Q: The target is a YwqK family antitoxin from a Streptomyces toxin-antitoxin system, possibly a single domain of it.

Target: MDVLLPERPGQGAKGSYRSDQLDGEWTWYPESDGLLQQGAFADGAQHRTWRRWHATGNLLDEGTYAMGKKTGEWVTYGTEGKEQTRKNHR

Starting antibody Fv: VH: QVQLVQSGAEVRKPGASVKVSCKASGDSFRSYTYSWVRQAPGQGLEWMGGIIPILGIKNYAQAFQGRVTITANESTSTAYMELSSLRSEDTAIYYCARLNHEYYYLEYWGAGTLVTVSS VL: DIQMTQSPSTLSASIGDRVTITCRASEGDDDGFAWYQQKPGKAPKLLIYKADTLDSGAPSRFSGSGSGTDFTLTISSLQPDDFATYYCQQGSLLLSTFGGGTKLEIK

Predicted starting complex, target first:
């Protein structure tokens, strides 16, 4: 089952703030050939669930960070949505 | 193609601050990570920190916490690095670079800005 | 921050030699691992990304290998243009760390 592409806003980035800090999951959309990405930060590091998508709209990868370090199972997918790799970190 | 054009060489006295600019040409500025990397004479590369302009989120290497401030101006497509409380050991070439966000390597590099700290 | 131990710091070799340079990361992610070449007065140039993928601008005599925490750059037959300093790098979205560098000198 593929994770659905989040709704693309007209521009920019989408997420919440708490006490003027990025809070919770953020999605940001590149202006050109960059990646659509979604995830949270803690102390400037990637934290918790992270997802990235191919330009085709299919999921590119998904997994978890703990303060910038990949943890647990990470899965990558091809542009057509088929699983390519699966790697357990630590 | 992306080009990163850095501000010119700077000379400062110990205890001063310096601010180096990095103007990106091309279509995409705000969505990518811009990093600052320095290299003292005869020494290796040292990552200082980075910023993603659209999010305003930044991170610094532990060695520079409290002395470095990295900012970005989206309207001018320009990233900045300011280093305070300068010492002679801060004499170095300061590079800006744009991160490839798929595989996290520094894809585009500026030509570098020489900062000289001397009395 | 991630610690990167690159060895050797200096390597003397002759044209035609097979050369290996190693890098150990305290925490590793193959997808964020890269090798750079730097010549005096110039910014670093990418050689290898994703641990083992040759950049399109790099000569085919360069190759990368390794996974997890241990990585190797190999030059299969050293050429005059290859005398330079090499850096490994572990990167992520907002944190990068370089190895200490390997200066490759003519013997």
């Amino acid at each position: 089952m593929d994770v659905l592409l989040p709704e693309r806003p007209g521009q920019g980035a989408k997420g919440s703030y708490r006490s003027d800090q990025l809070d919770g999951e953020w999605t940001w959309y590149p202006e050109s050939d960059g990646l659509l990405q979604q995830g949270a930060f803690a102390d400037g590091a990637q934290h918790r669930t992270w997802r990235r998508w191919h330009a085709t709209g299919n999921l590119l990868d998904e997994g978890t960070y703990a303060m910038g370090k990949k943890t647990g199972e990470w899965v990558t997918y091809g542009t057509e949505g088929k699983e390519q790799t699966r790697k357990n970190h630590r | 193609q992306v080009q990163l054009v850095q501000s010119g060489a700077e000379v400062r006295k110990p205890g001063a601050s310096v601010k180096v600019s990095c103007k990106a040409s091309g279509d995409s500025f705000r969505s990518y990570t811009y990093s600052w990397v320095r290299q003292a004479p005869g020494q290796g590369l040292e990552w200082m920190g980075g910023i993603i302009p659209i999010l305003g989120i930044k991170n610094y290497a532990q060695a520079f916490q409290g002395r470095v401030t990295i900012t970005a101006n989206e309207s001018t497509s320009t990233a900045y690095m300011e280093l305070s409380s300068l010492r002679s050991e801060d004499t170095a070439i300061y590079y800006c670079a744009r991160l490839n966000h798929e595989y996290y390597y520094l894809e585009y590099w500026g030509a570098g800005t020489l900062v000289t700290v001397s009395s | 921050d991630i610690q990167m131990t690159q060895s050797p710091s200096t390597l003397s070799a002759s044209i035609g030699d097979r050369v290996t340079i190693t890098c150990r990361a305290s925490e590793g992610d193959d997808d964020g691992f890269a090798w750079y070449q730097q010549k005096p007065g110039k910014a670093p140039k990418l050689l290898i990304y994703k641990a083992d993928t040759l950049d399109s601008g790099a000569p085919s005599r360069f190759s990368g290998s390794g996974s997890g925490t241990d990585f190797t750059l190999t030059i299969s037959s050293l050429q005059p243009d290859d005398f330079a300093t090499y850096y490994c790098q572990q990167g992520s979205l907002l944190l990068s760390t370089f190895g200490g560098g390997t200066k490759l000198e003519i013997k």

A: All structures and outcomes here are computed predictions, with no laboratory measurement behind them.

Q: Numbering sequentially along the heavy chain (HC) and light chain (LC), do HC D to T at position 27 and I to V at position 54 improve recognition of the target?

A: No, predicted recognition worsens, so the starting design remains the incumbent. HC I54, in CDR-H2, rests against target G12, A13 and W28, whereas the shorter valine only grazes A13 and W28. HC position 27 stays peripheral, and HC S28 loses its hydrogen bond to target S32. Thinner packing is a plausible cause, but neither replacement is tested alone.

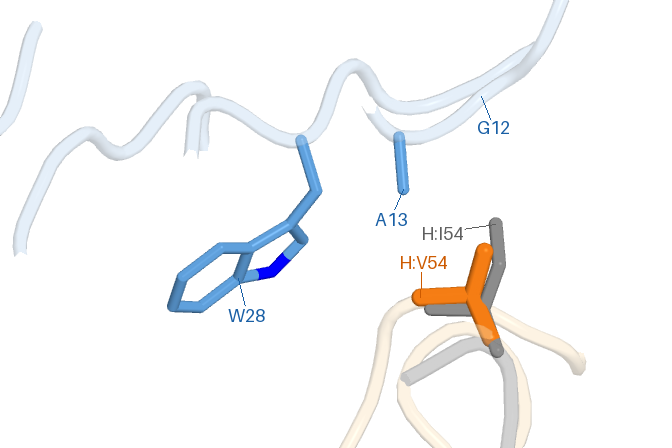
HC I to V at position 54 beside target G12, A13 and W28, with the old side chain gray, the new one orange and the target blue. Dashes in these pictures mark polar contacts in a single prediction; the text follows the consensus of the predictions, so the two can differ.

Q: Can you tell me whether HC Y to E at position 32, with L to I at position 55, damages the interface?

A: No, the pair likely benefits binding, and this mutant becomes the incumbent. In CDR-H1, HC Y32 hydrogen-bonds to target D33 and the G34 backbone. Glutamate instead bonds to target S32 and the backbone of E31 and S32, though HC R30 loses its salt bridge to target E31. HC I55 covers the same target aromatics as leucine: W26, W28 and F41. The credit cannot yet be divided.

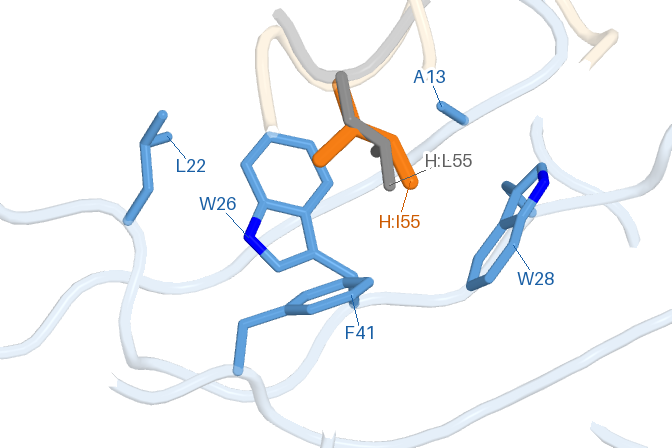
HC L to I at position 55, with target A13, L22, W26, W28 and F41.

Q: Would LC L to P at position 93 disrupt binding?

A: Yes, predicted binding is severely disrupted. LC L93, in CDR-L3, lies against target W28, F41, Q46 and W50, and proline keeps only Q46. Its compact ring probably cannot reach the aromatic surface that leucine covers, and it may also constrain the loop.

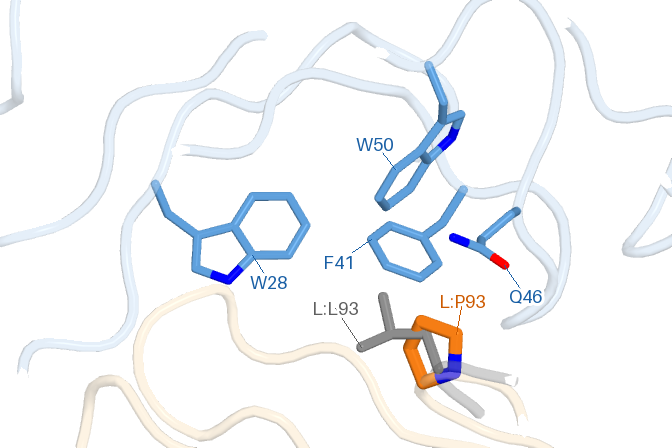
LC L to P at position 93, with target W28, F41, Q46 and W50.

Q: Is binding worse or better with HC E to Y at position 32 and E to Y at position 102?

A: Much worse, by prediction. The restored HC Y32 returns to target D33, giving up glutamate's bonds to target E31 and S32, and HC S31 loses its bond to the target E31 backbone. In CDR-H3, HC Y102 keeps glutamate's contact with target L35 and its backbone bond to R52. Suspicion therefore falls on position 32, without proof.

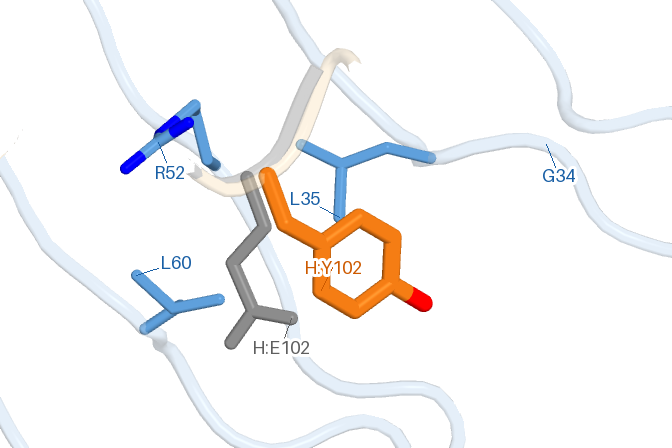
HC E to Y at position 102, with target G34, L35, R52 and L60.

Q: Up, down, or flat: binding after HC I to F at position 57 and H to M at position 101?

A: Sharply down in the model. HC F57 still meets target L22 and F41, but unlike isoleucine it misses G44, as HC N59 now does too. HC M101 keeps histidine's contacts with target P30 and R52 and adds a backbone bond to D33, while HC E107 comes near that like-charged aspartate. The phenyl ring may be too bulky, though either replacement could be responsible.

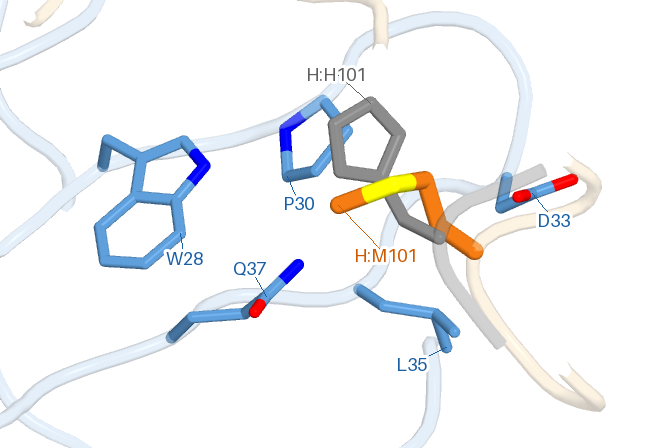
HC H to M at position 101, with target W28, P30, D33, L35 and Q37.

Q: Do HC S to D at position 31 and H to S at position 101 undermine what the incumbent does well?

A: Yes, they are predicted to undermine it. HC D31 retains serine's contacts and adds a backbone bond to target W28, but puts a negative charge beside target E31. HC S101 gains hydrogen bonds to target D33 and Q37 while losing histidine's contact with P30. Repulsion or the missing ring may outweigh the new bonds.

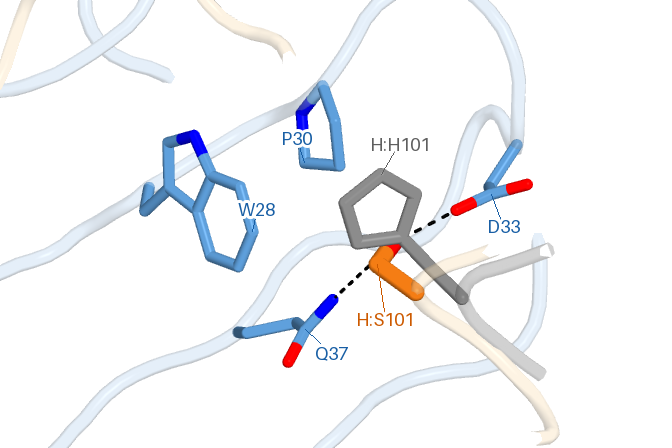
HC H to S at position 101, with target W28, P30, D33 and Q37.

Q: Does LC D to W at position 29 confer improved recognition?

A: No, predicted recognition is essentially unaffected, and the incumbent stays. LC D29, in CDR-L1, forms a salt bridge with target K70, whereas tryptophan leans on target G68 and K69. Either the new packing compensates or that bridge contributes little.

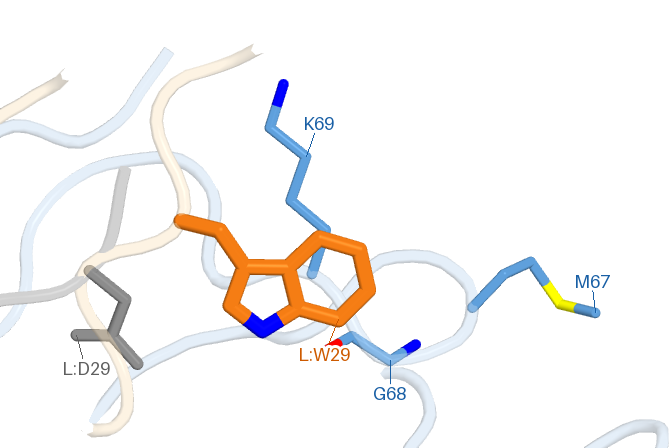
LC D to W at position 29 near target M67, G68 and K69, with the old binder laid onto the new pose.

Q: Can you tell me whether HC S to K at position 28 damages the interface?

A: No, binding likely holds about level, so the serine stays. HC S28 touches target E31, and lysine extends that contact to S32. Despite the opposite charges, no salt bridge with E31 appears, which may be why nothing is gained.

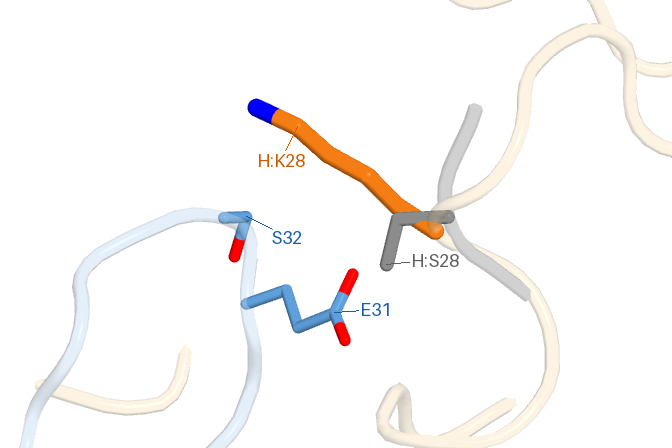
HC S to K at position 28, with target E31 and S32.

Q: Would HC I to V at position 57 disrupt binding?

A: No, it enhances predicted binding, giving a new incumbent. Valine keeps isoleucine's contacts with target L22, F41 and G44. Meanwhile HC I55 gains contact with target L22 and a backbone bond to Y17, and HC H101 reaches target W28. A smaller side chain may let CDR-H2 settle closer, consistent with the phenylalanine mutant's poor showing. However, those added contacts also appear in mutants that bring no gain, so they are not the whole explanation.

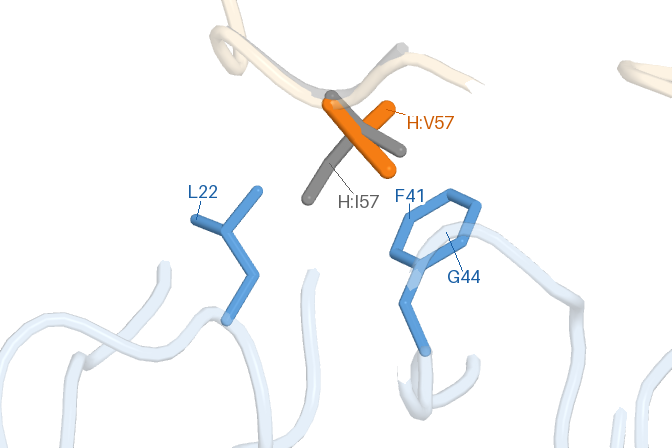
HC I to V at position 57, with target L22, F41 and G44.

Q: Is binding worse or better with LC D to E at position 29?

A: Neither; the prediction is about unchanged, and aspartate is kept. Glutamate still touches target K70 but loses the salt bridge, which LC D31 now makes instead. With tryptophan also tolerated, this position seems permissive.

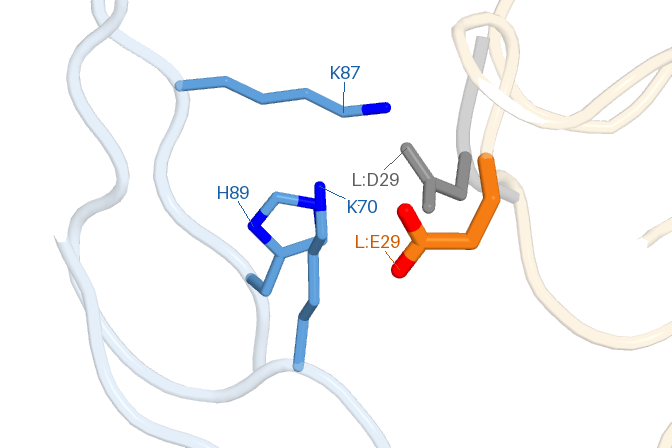
LC D to E at position 29, with target K70, K87 and H89.

Q: Up, down, or flat: binding after HC I to G at position 55?

A: Far down, as modelled. Glycine preserves the backbone bond to target Y17 but loses all of isoleucine's packing against L22, W26, W28 and F41. HC V57 and N59 also come away from target G44. Burying this hydrophobic patch appears essential, and glycine's flexibility may loosen the loop as well.

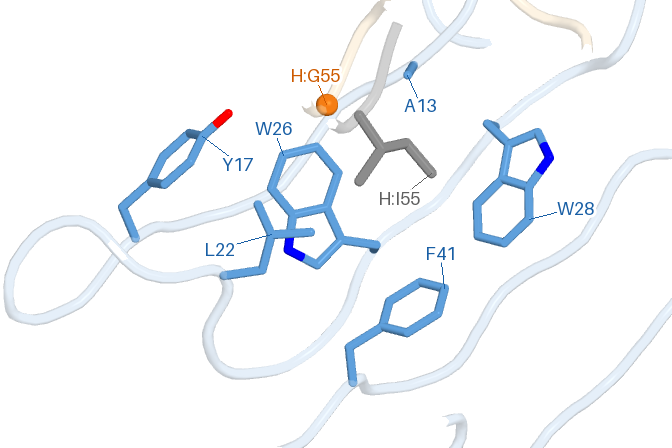
HC I to G at position 55, with target A13, Y17, L22, W26, W28 and F41.

Q: Does HC I to L at position 55 undermine the incumbent's strengths?

A: No, it keeps pace in the predictions, and isoleucine stays. Leucine gives up target L22 and the Y17 backbone bond but still covers W26, W28 and F41, apparently the contacts that matter. This also suggests that HC E32 supplied the earlier paired gain, although the background now differs.

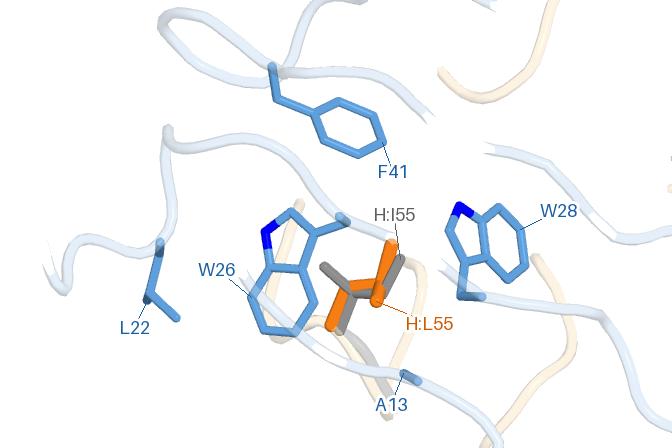
HC I to L at position 55, with target A13, L22, W26, W28 and F41.

Q: Does HC I to L at position 52 improve recognition?

A: Yes, predicted recognition improves, and this mutant takes over as incumbent. Both side chains sit against target W28 from CDR-H2, while LC L93 loses its contact with target W50. The contacts do not explain the gain; leucine's different branching may simply fit the tryptophan better.

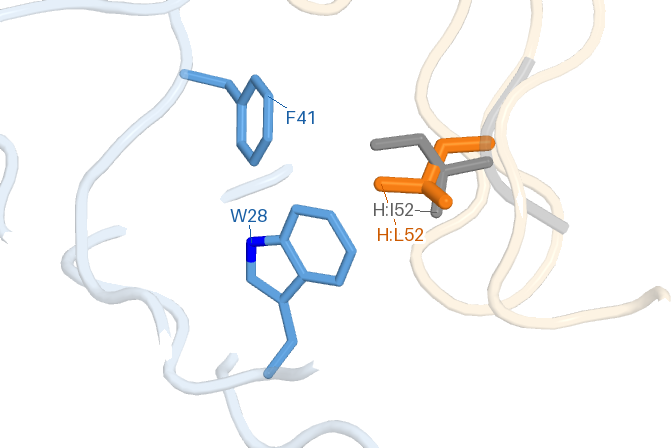
HC I to L at position 52, with target W28 and F41.

Q: Can you tell me whether HC T to V at position 33, with E to Y at position 102, damages the interface?

A: No, binding likely holds, but neither replacement is carried forward. HC position 33 has no stable target contact either way. HC Y102 keeps the backbone bond to target R52 and adds packing against D33, L35 and L60, without evident benefit. Its tolerance here further implicates the loss of HC E32 in the earlier double-tyrosine mutant.

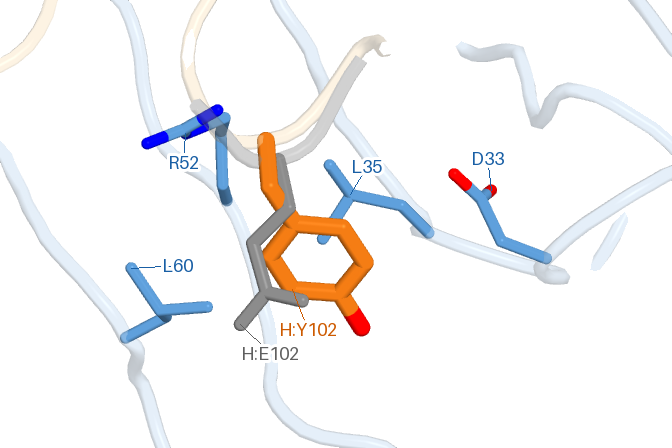
HC E to Y at position 102, with target D33, L35, R52 and L60.

Q: Would LC D to S at position 31 and L to Y at position 93 disrupt binding?

A: Yes, predicted binding falls steeply. LC position 31 only brushes the target before and after. LC Y93 keeps target W28 and Q46 but trades F41 for Q37, and HC H101 loses target W28. Proline at LC 93 also lost F41, so the tyrosine is the likelier culprit, though it is not isolated.

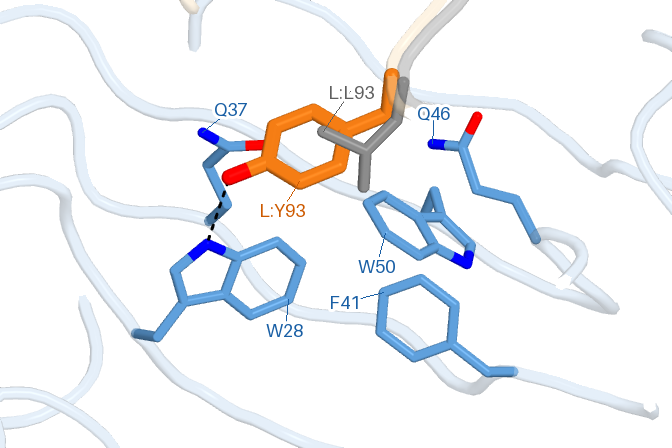
LC L to Y at position 93, with target W28, Q37, F41, Q46 and W50.

Q: Which design comes out best overall?

A: The one with four HC replacements: Y to E at position 32, I to L at position 52, L to I at position 55 and I to V at position 57. It is predicted to bind far better than the start, with a confidently modelled interface.

Final design: VH: QVQLVQSGAEVRKPGASVKVSCKASGDSFRSETYSWVRQAPGQGLEWMGGILPIIGVKNYAQAFQGRVTITANESTSTAYMELSSLRSEDTAIYYCARLNHEYYYLEYWGAGTLVTVSS VL: DIQMTQSPSTLSASIGDRVTITCRASEGDDDGFAWYQQKPGKAPKLLIYKADTLDSGAPSRFSGSGSGTDFTLTISSLQPDDFATYYCQQGSLLLSTFGGGTKLEIK

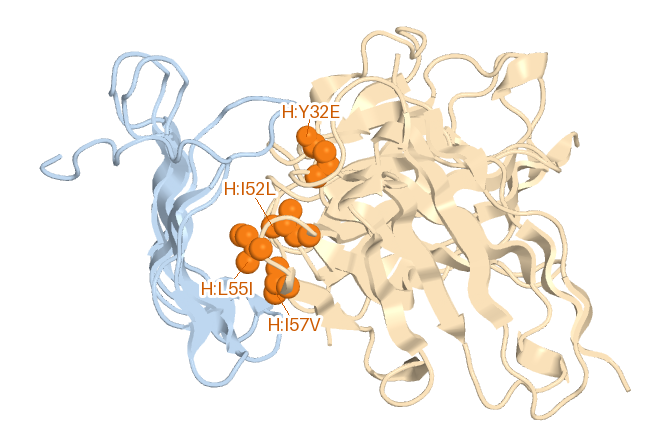
The whole final complex, with the target pale blue, the binder pale orange and the side chains that differ from the start as orange spheres.

Q: What does this target want from a binder?

A: The predictions favor well-fitted aliphatic side chains over the target's L22, W26, W28 and F41 patch: leucine at HC 52, isoleucine or leucine at HC 55, valine at HC 57 and leucine at LC 93. Beside it, they favor glutamate at HC 32, bonding to target E31 and S32. Less certainly, they support keeping HC I54, S31 and H101.

CDR-H3 holds target R52 through its backbone, which may explain the latitude at HC 102. Acidic LC residues pair with target K69, K70 and K87, but the bridge from LC 29 looks dispensable.

The predictions argue against glycine at HC 55 and proline at LC 93. On evidence from paired replacements, they also discourage aromatic rings at HC 32, HC 57 and LC 93, and an acid at HC 31 beside target E31.